Redesigning an antibody Fv against a bacterial DUF5678 protein

The starting design is an antibody Fv that sits against the strands of a bacterial DUF5678 domain-containing protein, with CDR-H3 running along one strand and CDR-L1 meeting another. Every structure and binding effect described here is computed, and none is an experimental finding.

Target sequence: MTTEKHNYLQLIKANQWASRVFINGDPITITVKDIFVKNSDEFTEFIDQNNEHRILRSELIEVPTFTMD

Starting design: VH: QVQLQQWGAGLLKPSETLSLTCAVYGGSLSNFYLSWIRQPPGKGLEWIGEITADGSTNYNPSLKSRVTISVDTSKNQFSLKLSSVTAADTAVYYCARMLIEGTADDYINWGQGTLVTVSS VL: DVVMTQSPLSLPVTPGEPASISCRSSQSPLRPGVDRPVDWYLQKPGQSPQLLIYLTSRRASGVPDRFSGSGSGTDFTLKISRVEAEDVGVYYCMQDSQPPITFGQGTKVEIK

Folding the sequences together gives this model.
């Protein structure tokens, strides 16, 4: 799952797709700008649907690949 | 806008304990490293250490035996104590709030700096 | 500890000309391709340091686009495409990917 999530986020970054994910249970559309590691934690830098520039731990982002029909 | 205001005694005698406080206005302590950095006159910057809002600390090994950083979440403040000061501890001391996660526009905020002079 | 070595330490400039500051890390990245270890600060005389670049290449809000950061591995660069008189001061690189946080020695930029 962690490797699968990383690969999904790298894929949407590479293609600059606006993709729906879940953060704290809420659906949010993001465009990934970068994925980086700091202090052994992985982070995702993204722009959300409100055009806000955000940085979150990647573990807080739920991607659709394991829960979507 | 987030602002950091810092205060504390600026003149100390050798062997005293340096004590500084930093207050955060217009922003949270959560999801940040709350840091102290110093700069001796005419010299470069040295990281002293950091604390997170849950009380977890990390100190520069060169200073660790003399440093205590603490946080008071009820006052939105964090503090530095440096024991057994000498003239080598004379510096401008800065507090800073460094983003762990959140809005990238809040990546870092610096306090105004406090000159601490240790007399001979 | 990761040692950050800046070059040059003194950089006299003429306004309108480009400038470049190098910062070298003593340690290779632990995770190549995903480390973004370097921030750049400008400290003007009598002021707190101000952020220019974070995550190696991201320009901070309000920083003019004449400033750019780049690098990978152990070699990092801050470039100023056209120096202005207000750009004088001491520039510091900083790494925060491996504790303790460490700064370069500083590069003093001044009008010649």
């Amino acid at each position: 799952m962690t490797t699968e999530k990383h690969n999904y986020l790298q894929l949407i970054k590479a293609n600059q797709w606006a993709s729906r994910v879940f953060i704290n249970g809420d659906p949010i559309t993001i465009t990934v700008k970068d994925i980086f590691v700091k202090n052994s934690d992985e982070f995702t830098e993204f722009i959300d649907q409100n055009n806000e520039h955000r940085i979150l731990r990647s573990e807080l982002i739920e991607v659709p690949t394991f829960t979507m029909d | 806008q987030v602002q950091l205001q810092q205060w504390g005694a600026g003149l100390l005698k050798p062997s005293e304990t340096l004590s500084l406080t930093c207050a955060v206005y217009g922003g949270s302590l959560s999801n940040f490293y709350l840091s102290w950095i110093r700069q001796p006159p005419g010299k470069g910057l040295e990281w002293i250490g950091e604390i997170t809002a849950d009380g977890s600390t990390n100190y520069n090994p060169s200073l660790k035996s003399r440093v205590t950083i603490s946080v008071d979440t009820s006052k939105n403040q964090f503090s530095l104590k440096l024991s057994s000061v000498t003239a080598a501890d004379t510096a401008v001391y800065y507090c800073a709030r460094m983003l762990i996660e959140g809005t990238a526009d809040d990546y870092i905020n610096w306090g105004q700096g406090t000159l601490v002079t240790v007399s001979s | 500890d990761v040692v950050m070595t800046q070059s040059p330490l003194s950089l006299p400039v003429t306004p309108g000309e480009p400038a470049s500051i190098s910062c070298r890390s003593s340690q290779s990245p632990l995770r190549p391709g995903v480390d973004r270890p370097v921030d750049w600060y400008l400290q003007k005389p009598g002021q707190s340091p101000q952020l220019l670049i974070y995550l190696t290449s991201r320009r901070a809000s309000g920083v003019p686009d004449r400033f750019s950061g780049s690098g990978s591995g152990t070699d990092f660069t801050l470039k100023i495409s056209r120096v202005e008189a207000e750009d004088v001061g001491v520039y510091y690189c900083m790494q925060d990917s491996q504790p303790p946080i460490t700064f370069g020695q500083g590069t003093k930029v001044e009008i010649k």

Binder residues carry H: or L: for the heavy or light chain, and residues without a prefix belong to the target. Numbering runs sequentially along each chain and follows no antibody scheme.

In CDR-H3, H:G102 and H:A104 form main-chain hydrogen bonds with I55 and H53. H:I100 rests on F43, H:E101 makes a salt bridge with R57, and H:Y107 lies against I55 while hydrogen bonding to K38. From CDR-H1, H:Y33 hydrogen bonds to N39. On the light side, L:V34 pairs with the backbone of V37, L:L55 leans on F36, and salt bridges join L:R36 to D34, L:R58 to E45 and L:D96 to K38. Each design below is built on the best so far, the incumbent, and compared with it.

H:I100F scores far below the starting design. The phenylalanine lies on F43 just as the isoleucine does, so the larger side chain finds no new partner in this setting. Elsewhere, H:Y33 settles against K38 and N39, while the light chain loses the main-chain bond from L:V34 to V37 and some packing on F36 and E45. The ring may be accommodated by a shift that costs the light chain part of its hold. The starting design remains the incumbent.

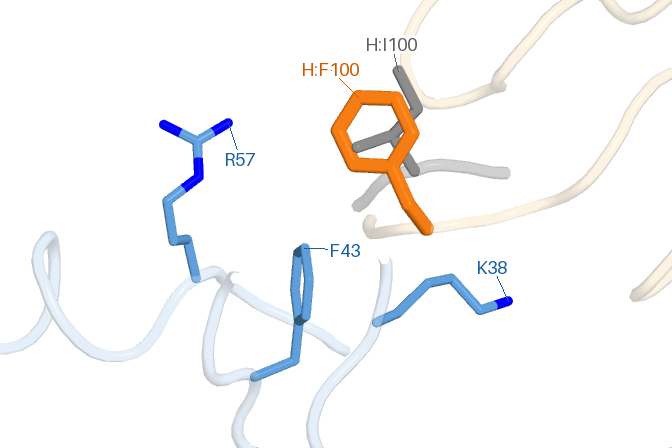
H:I100F is shown with K38, F43 and R57, with the old side chain in gray, the new one in orange and the target residues in blue. Each close-up shows one of several predicted models, with close polar atoms joined by dashes; the text goes by what most predictions agree on, which may be fewer bonds.

H:Y33R/H:T103H is predicted to bind better and becomes the incumbent. In CDR-H1, the arginine lies against N39 without the hydrogen bond that the tyrosine makes. In CDR-H3, a threonine that only grazes H53 gives way to a histidine that sits against E52, and away from both sites L:R58 loses its packing on E45. Histidine is a plausible neighbour for a carboxylate, since it can donate a hydrogen bond, but the changes arrive together and neither can be credited alone.

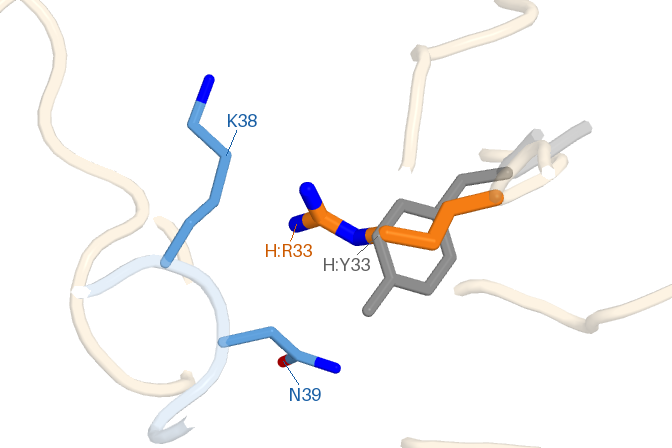
H:Y33R is shown beside the target's K38 and N39.

With L:P37Y/L:D96N, the design comes out far behind in the prediction and is dropped. In the incumbent, L:P37 of CDR-L1 rests on F36, and L:D96 of CDR-L3 forms a salt bridge with K38 and a main-chain bond with N39. The variant cannot be placed reliably on the target, so there are no new contacts to read. Asparagine removes the charge that complements K38, and tyrosine puts a bulky ring where proline constrains the loop. Either could be responsible.

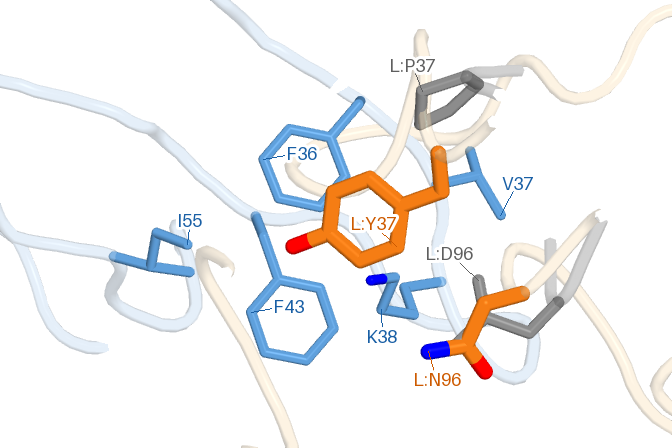
L:P37Y/L:D96N is laid onto the earlier design's pose, with the target's F36, V37, K38, F43 and I55.

L:D35S scores above the incumbent and takes its place. This CDR-L1 residue pairs through its backbone with I35 and V37, which holds the aspartate close to another acid, D34. Serine keeps that pairing and offers D34 a hydrogen bond, although it gives up the aspartate's packing on D34 and F36. A backbone hydrogen bond also appears between H:L99 and K38. The likeliest reading is that removing the charge relieves repulsion next to the paired strand.

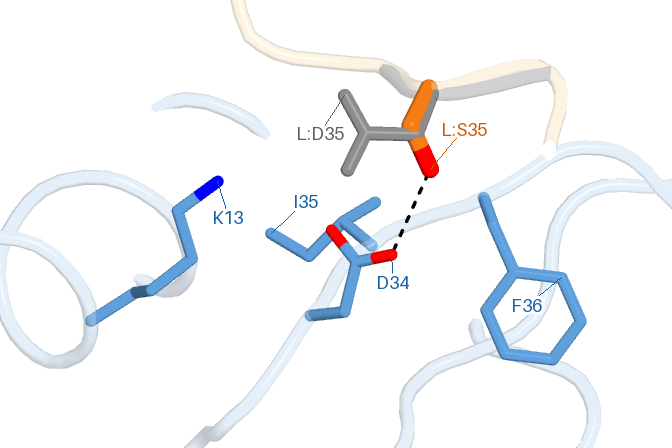
L:D35S is shown among the target's K13, D34, I35 and F36.

L:L55F is expected to be a much weaker binder, and the leucine stays. In CDR-L2, leucine touches F36 and E45, and phenylalanine keeps both while also reaching I55. L:D96 gains a salt bridge with K38, but H:Y107 comes off I55 and the H:L99 bond to K38 disappears. The ring may be intruding on space that CDR-H3 uses, so that its extra contact comes at a neighbour's expense.

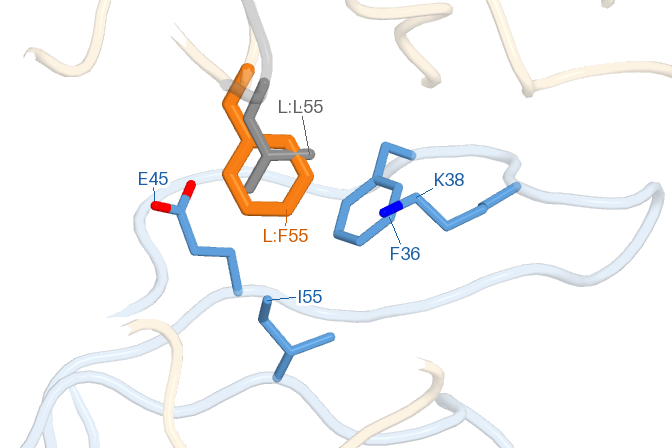
L:L55F is shown with the target's F36, K38, E45 and I55.

L:S97G is predicted to bind far more weakly and is not kept. The CDR-L3 serine does a great deal for its size: it sits against V37, hydrogen bonds to that residue's backbone, and makes main-chain bonds with N39 and S40. Glycine retains only a glancing contact with N39. L:R36 picks up D34 and F36, but CDR-L1 loses its contacts with the helical residues H6 and Q10. Since even the main-chain bonds go, the serine side chain probably helps hold this loop in register.

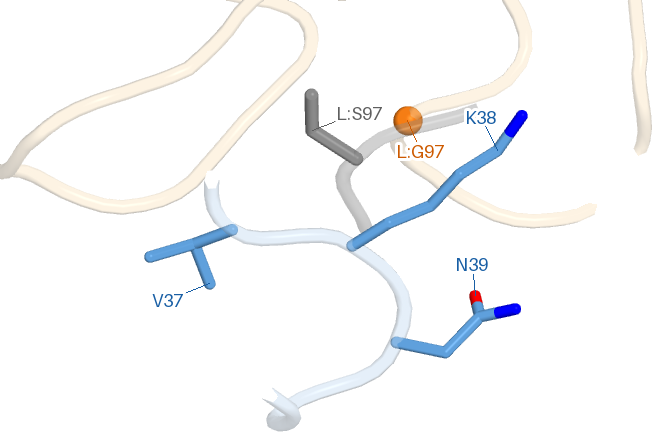
L:S97G is shown next to the target's V37, K38 and N39.

The pair L:R31Y/L:S35R scores far below the incumbent, which stands. L:R31 lies against H6, whereas the tyrosine only brushes H6 and E42. The new arginine at L:35 forms a salt bridge with D34, but the main-chain pairing with I35 and V37 is gone. Across the interface, H:E101 also loses its salt bridge and hydrogen bond to R57. The effects of these changes cannot be separated, though the result suggests that a new charge pair is poor compensation for disturbed backbone pairing.

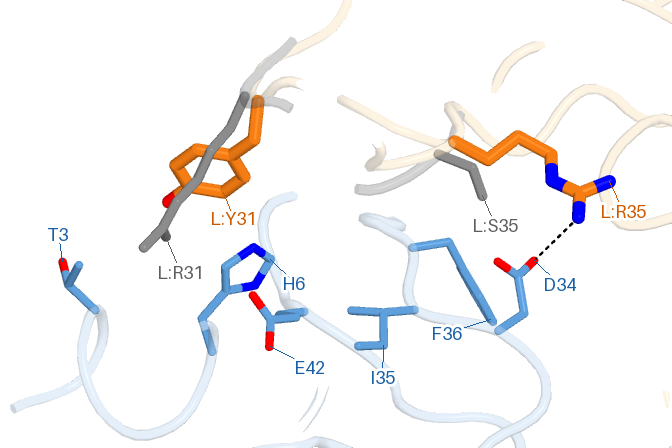
L:R31Y/L:S35R is shown with the target's T3, H6, D34, I35, F36 and E42.

H:R33L/H:I100F comes out ahead in the prediction, and both changes are carried forward. Leucine at H:33 scarcely reaches N39, on which the arginine rests, and phenylalanine at H:100 now lies against R57 as well as F43. H:L99 gains contact with I55, H:H103 hydrogen bonds to E52, and L:V34 reaches E42. In return, H:Y107 lets go of K38 and I55, and L:D96 loses its packing on K38.

The same phenylalanine scores far worse in the starting design, so its effect seems to depend on its surroundings. A smaller residue at H:33 may leave CDR-H3 room to settle differently. However, H:H103 and L:S35 are also present now, and nothing isolates which difference matters.

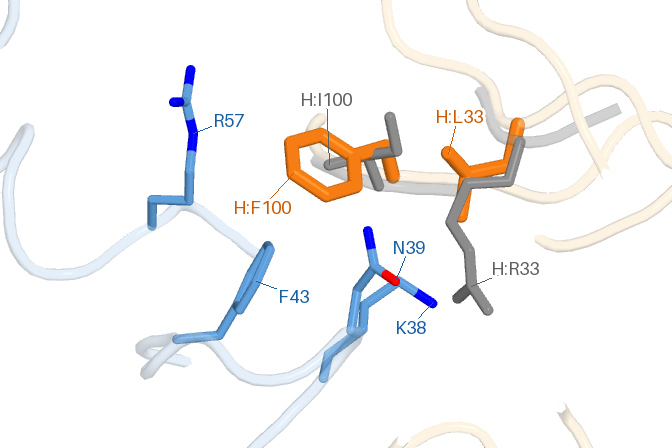
H:R33L/H:I100F is shown with the target's K38, N39, F43 and R57.

H:G102A is predicted to bind much worse, so the glycine is retained. Both residues make the main-chain bond with I55, and the local contacts do not explain a loss this large. Nearby, H:L99 loses its bond to K38 and H:E101 its bond to the R57 backbone, although H:Y107 returns to I55. Glycine allows close approaches and backbone angles that other residues resist, and even a methyl group may strain this stretch of CDR-H3.

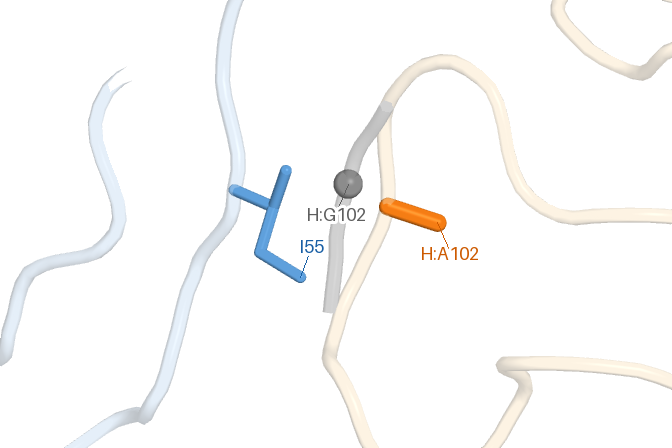
H:G102A is shown against the target's I55.

L:P99A scores about level with the incumbent, which is kept. The CDR-L3 proline rests on N39, while alanine makes no persistent contact with the target. Neither that contact nor the rigidity of the proline ring appears to contribute much.

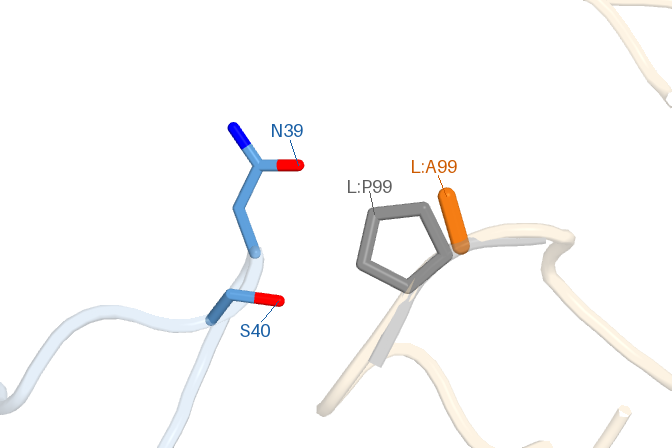
L:P99A is shown near the target's N39 and S40.

H:G102Y/L:R31Y falls far behind in the prediction and is set aside. In the incumbent, H:G102 pairs with the I55 backbone, and L:R31 touches H6 and forms a salt bridge with E42. No dependable binding arrangement emerges for the variant. A tyrosine is unlikely to fit where alanine is already costly, but the loss of the arginine's charge may contribute too.

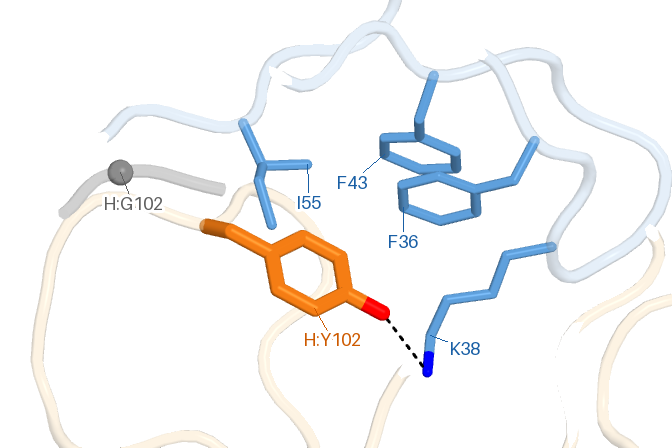
H:G102Y is shown with the target's F36, K38, F43 and I55.

L:S35A is predicted to bind about as well as the incumbent, and the serine stays. Alanine preserves the main-chain bonds with I35 and V37 and exchanges the hydrogen bond to D34 for contact with F36. The hydroxyl therefore looks dispensable. This supports the idea that the earlier gain at L:35 comes mainly from removing the aspartate's charge while leaving the backbone paired.

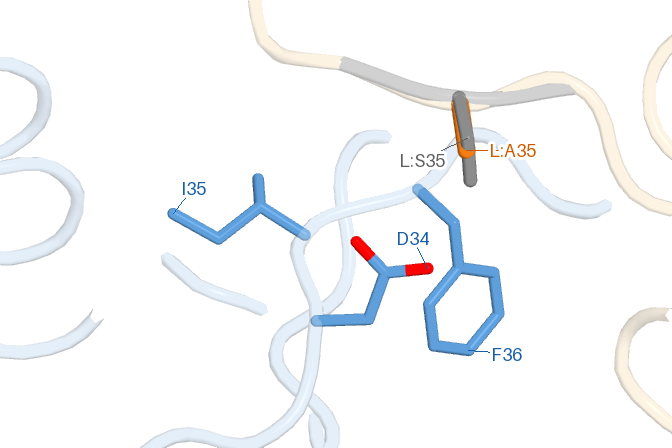
L:S35A is shown beside the target's D34, I35 and F36.

H:G102T is expected to be a far weaker binder and is not adopted. Threonine keeps the glycine's main-chain bond with I55, but H:F100 comes away from R57 and L:V34 from E42. New hydrogen bonds from CDR-L1 to H6 and K13 do not make up the difference. Taken with alanine, this suggests that a side chain here unsettles neighbouring residues even when the position's own bond survives.

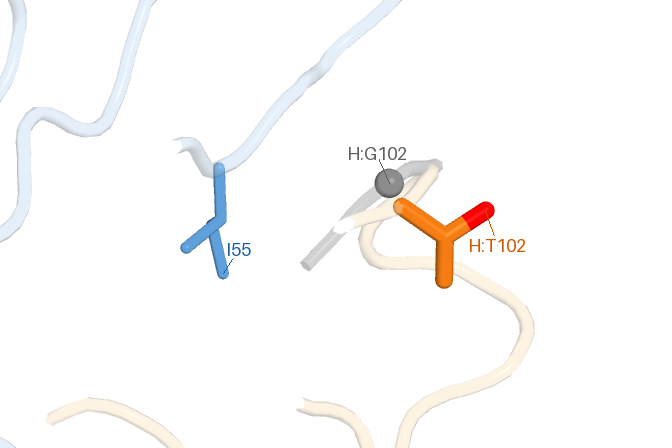
H:G102T is shown against the target's I55.

H:L33F/H:N58K scores below the incumbent, and neither change is kept. Both original residues barely reach N39. The phenylalanine now lies on K38 and N39, and the CDR-H2 lysine sits against N39 and hydrogen bonds to its side chain and backbone. H:E50 and H:Y107 add hydrogen bonds to N39 and K38, yet H:L99 loses I55 and H:F100 loses R57. This resembles H:I100F in the starting design, where an aromatic H:33 also presses on K38 and N39 and H:F100 does not reach R57. Building up contact around N39 may compromise the seating of CDR-H3, though the lysine's share in that is unknown.

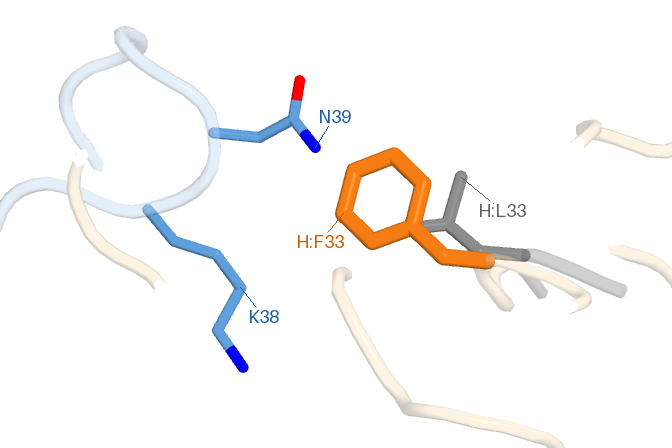
H:L33F is shown with the target's K38 and N39.

H:L99Y is predicted to bind far more weakly, leaving the incumbent in place. Near the start of CDR-H3, the leucine rests on I55 and makes a backbone hydrogen bond to K38. Tyrosine does neither and only skims K38. H:A104 picks up contact with I55, while H:F100 loses R57. The longer, rigid side chain probably cannot fit the space that leucine occupies.

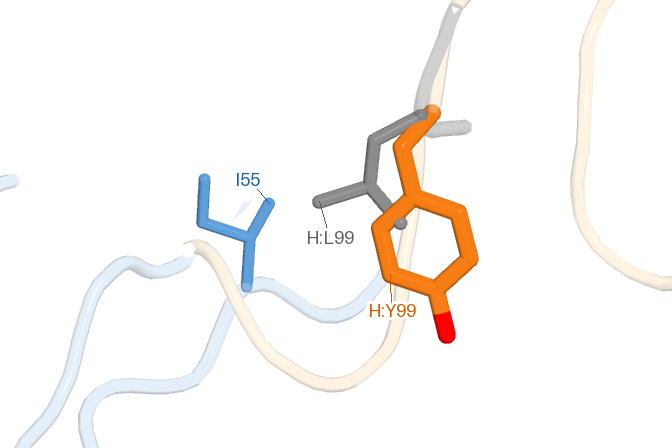
H:L99Y is shown next to the target's I55.

The best design overall is the one produced by H:R33L/H:I100F, which differs from the start by H:Y33L/H:I100F/H:T103H/L:D35S. It is predicted to bind far better than the starting design, and its interface is modelled with confidence.

Final design: VH: QVQLQQWGAGLLKPSETLSLTCAVYGGSLSNFLLSWIRQPPGKGLEWIGEITADGSTNYNPSLKSRVTISVDTSKNQFSLKLSSVTAADTAVYYCARMLFEGHADDYINWGQGTLVTVSS VL: DVVMTQSPLSLPVTPGEPASISCRSSQSPLRPGVSRPVDWYLQKPGQSPQLLIYLTSRRASGVPDRFSGSGSGTDFTLKISRVEAEDVGVYYCMQDSQPPITFGQGTKVEIK

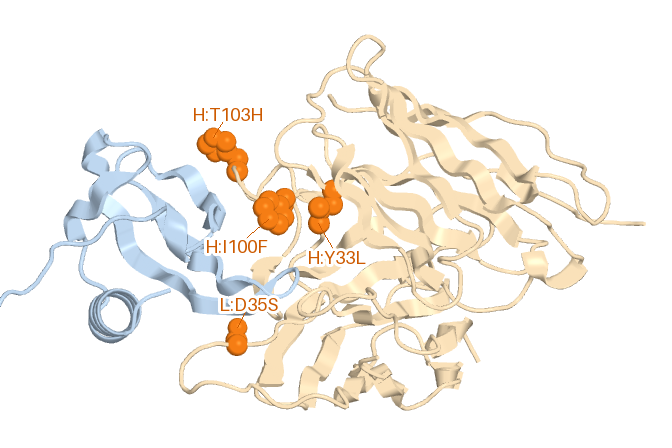
The whole final complex is shown with the target in pale blue, the binder in pale orange and the side chains that differ from the start as orange spheres.

Against this target, the predictions favor a binder that pairs its backbone with the strands and uses side chains that leave the pairing undisturbed. Along H53 to R57, that means glycine at H:102, flanked by an acid at H:101 for R57 and the backbone of H:A104 for H53. Leucine suits H:99, beside I55. Phenylalanine at H:100, histidine at H:103 and leucine at H:33 are favored in combination, with no evidence that any of them helps alone.

Along D34 to S40, the predictions favor a small, uncharged residue at L:35, either serine or alanine, together with serine at L:97 and leucine at L:55 against F36. The best design also keeps proline at L:37, an acid at L:96 for K38, and arginines at L:31 and L:58 for E42 and E45, although their separate contributions are untested. L:99 tolerates alanine.

The predictions argue against an acid at L:35 facing D34, a side chain at H:102, glycine at L:97, and aromatic rings in place of the leucines at H:99 and L:55. Extra contacts with D34 or N39 are not favored when they come with a loss of backbone pairing or CDR-H3 packing.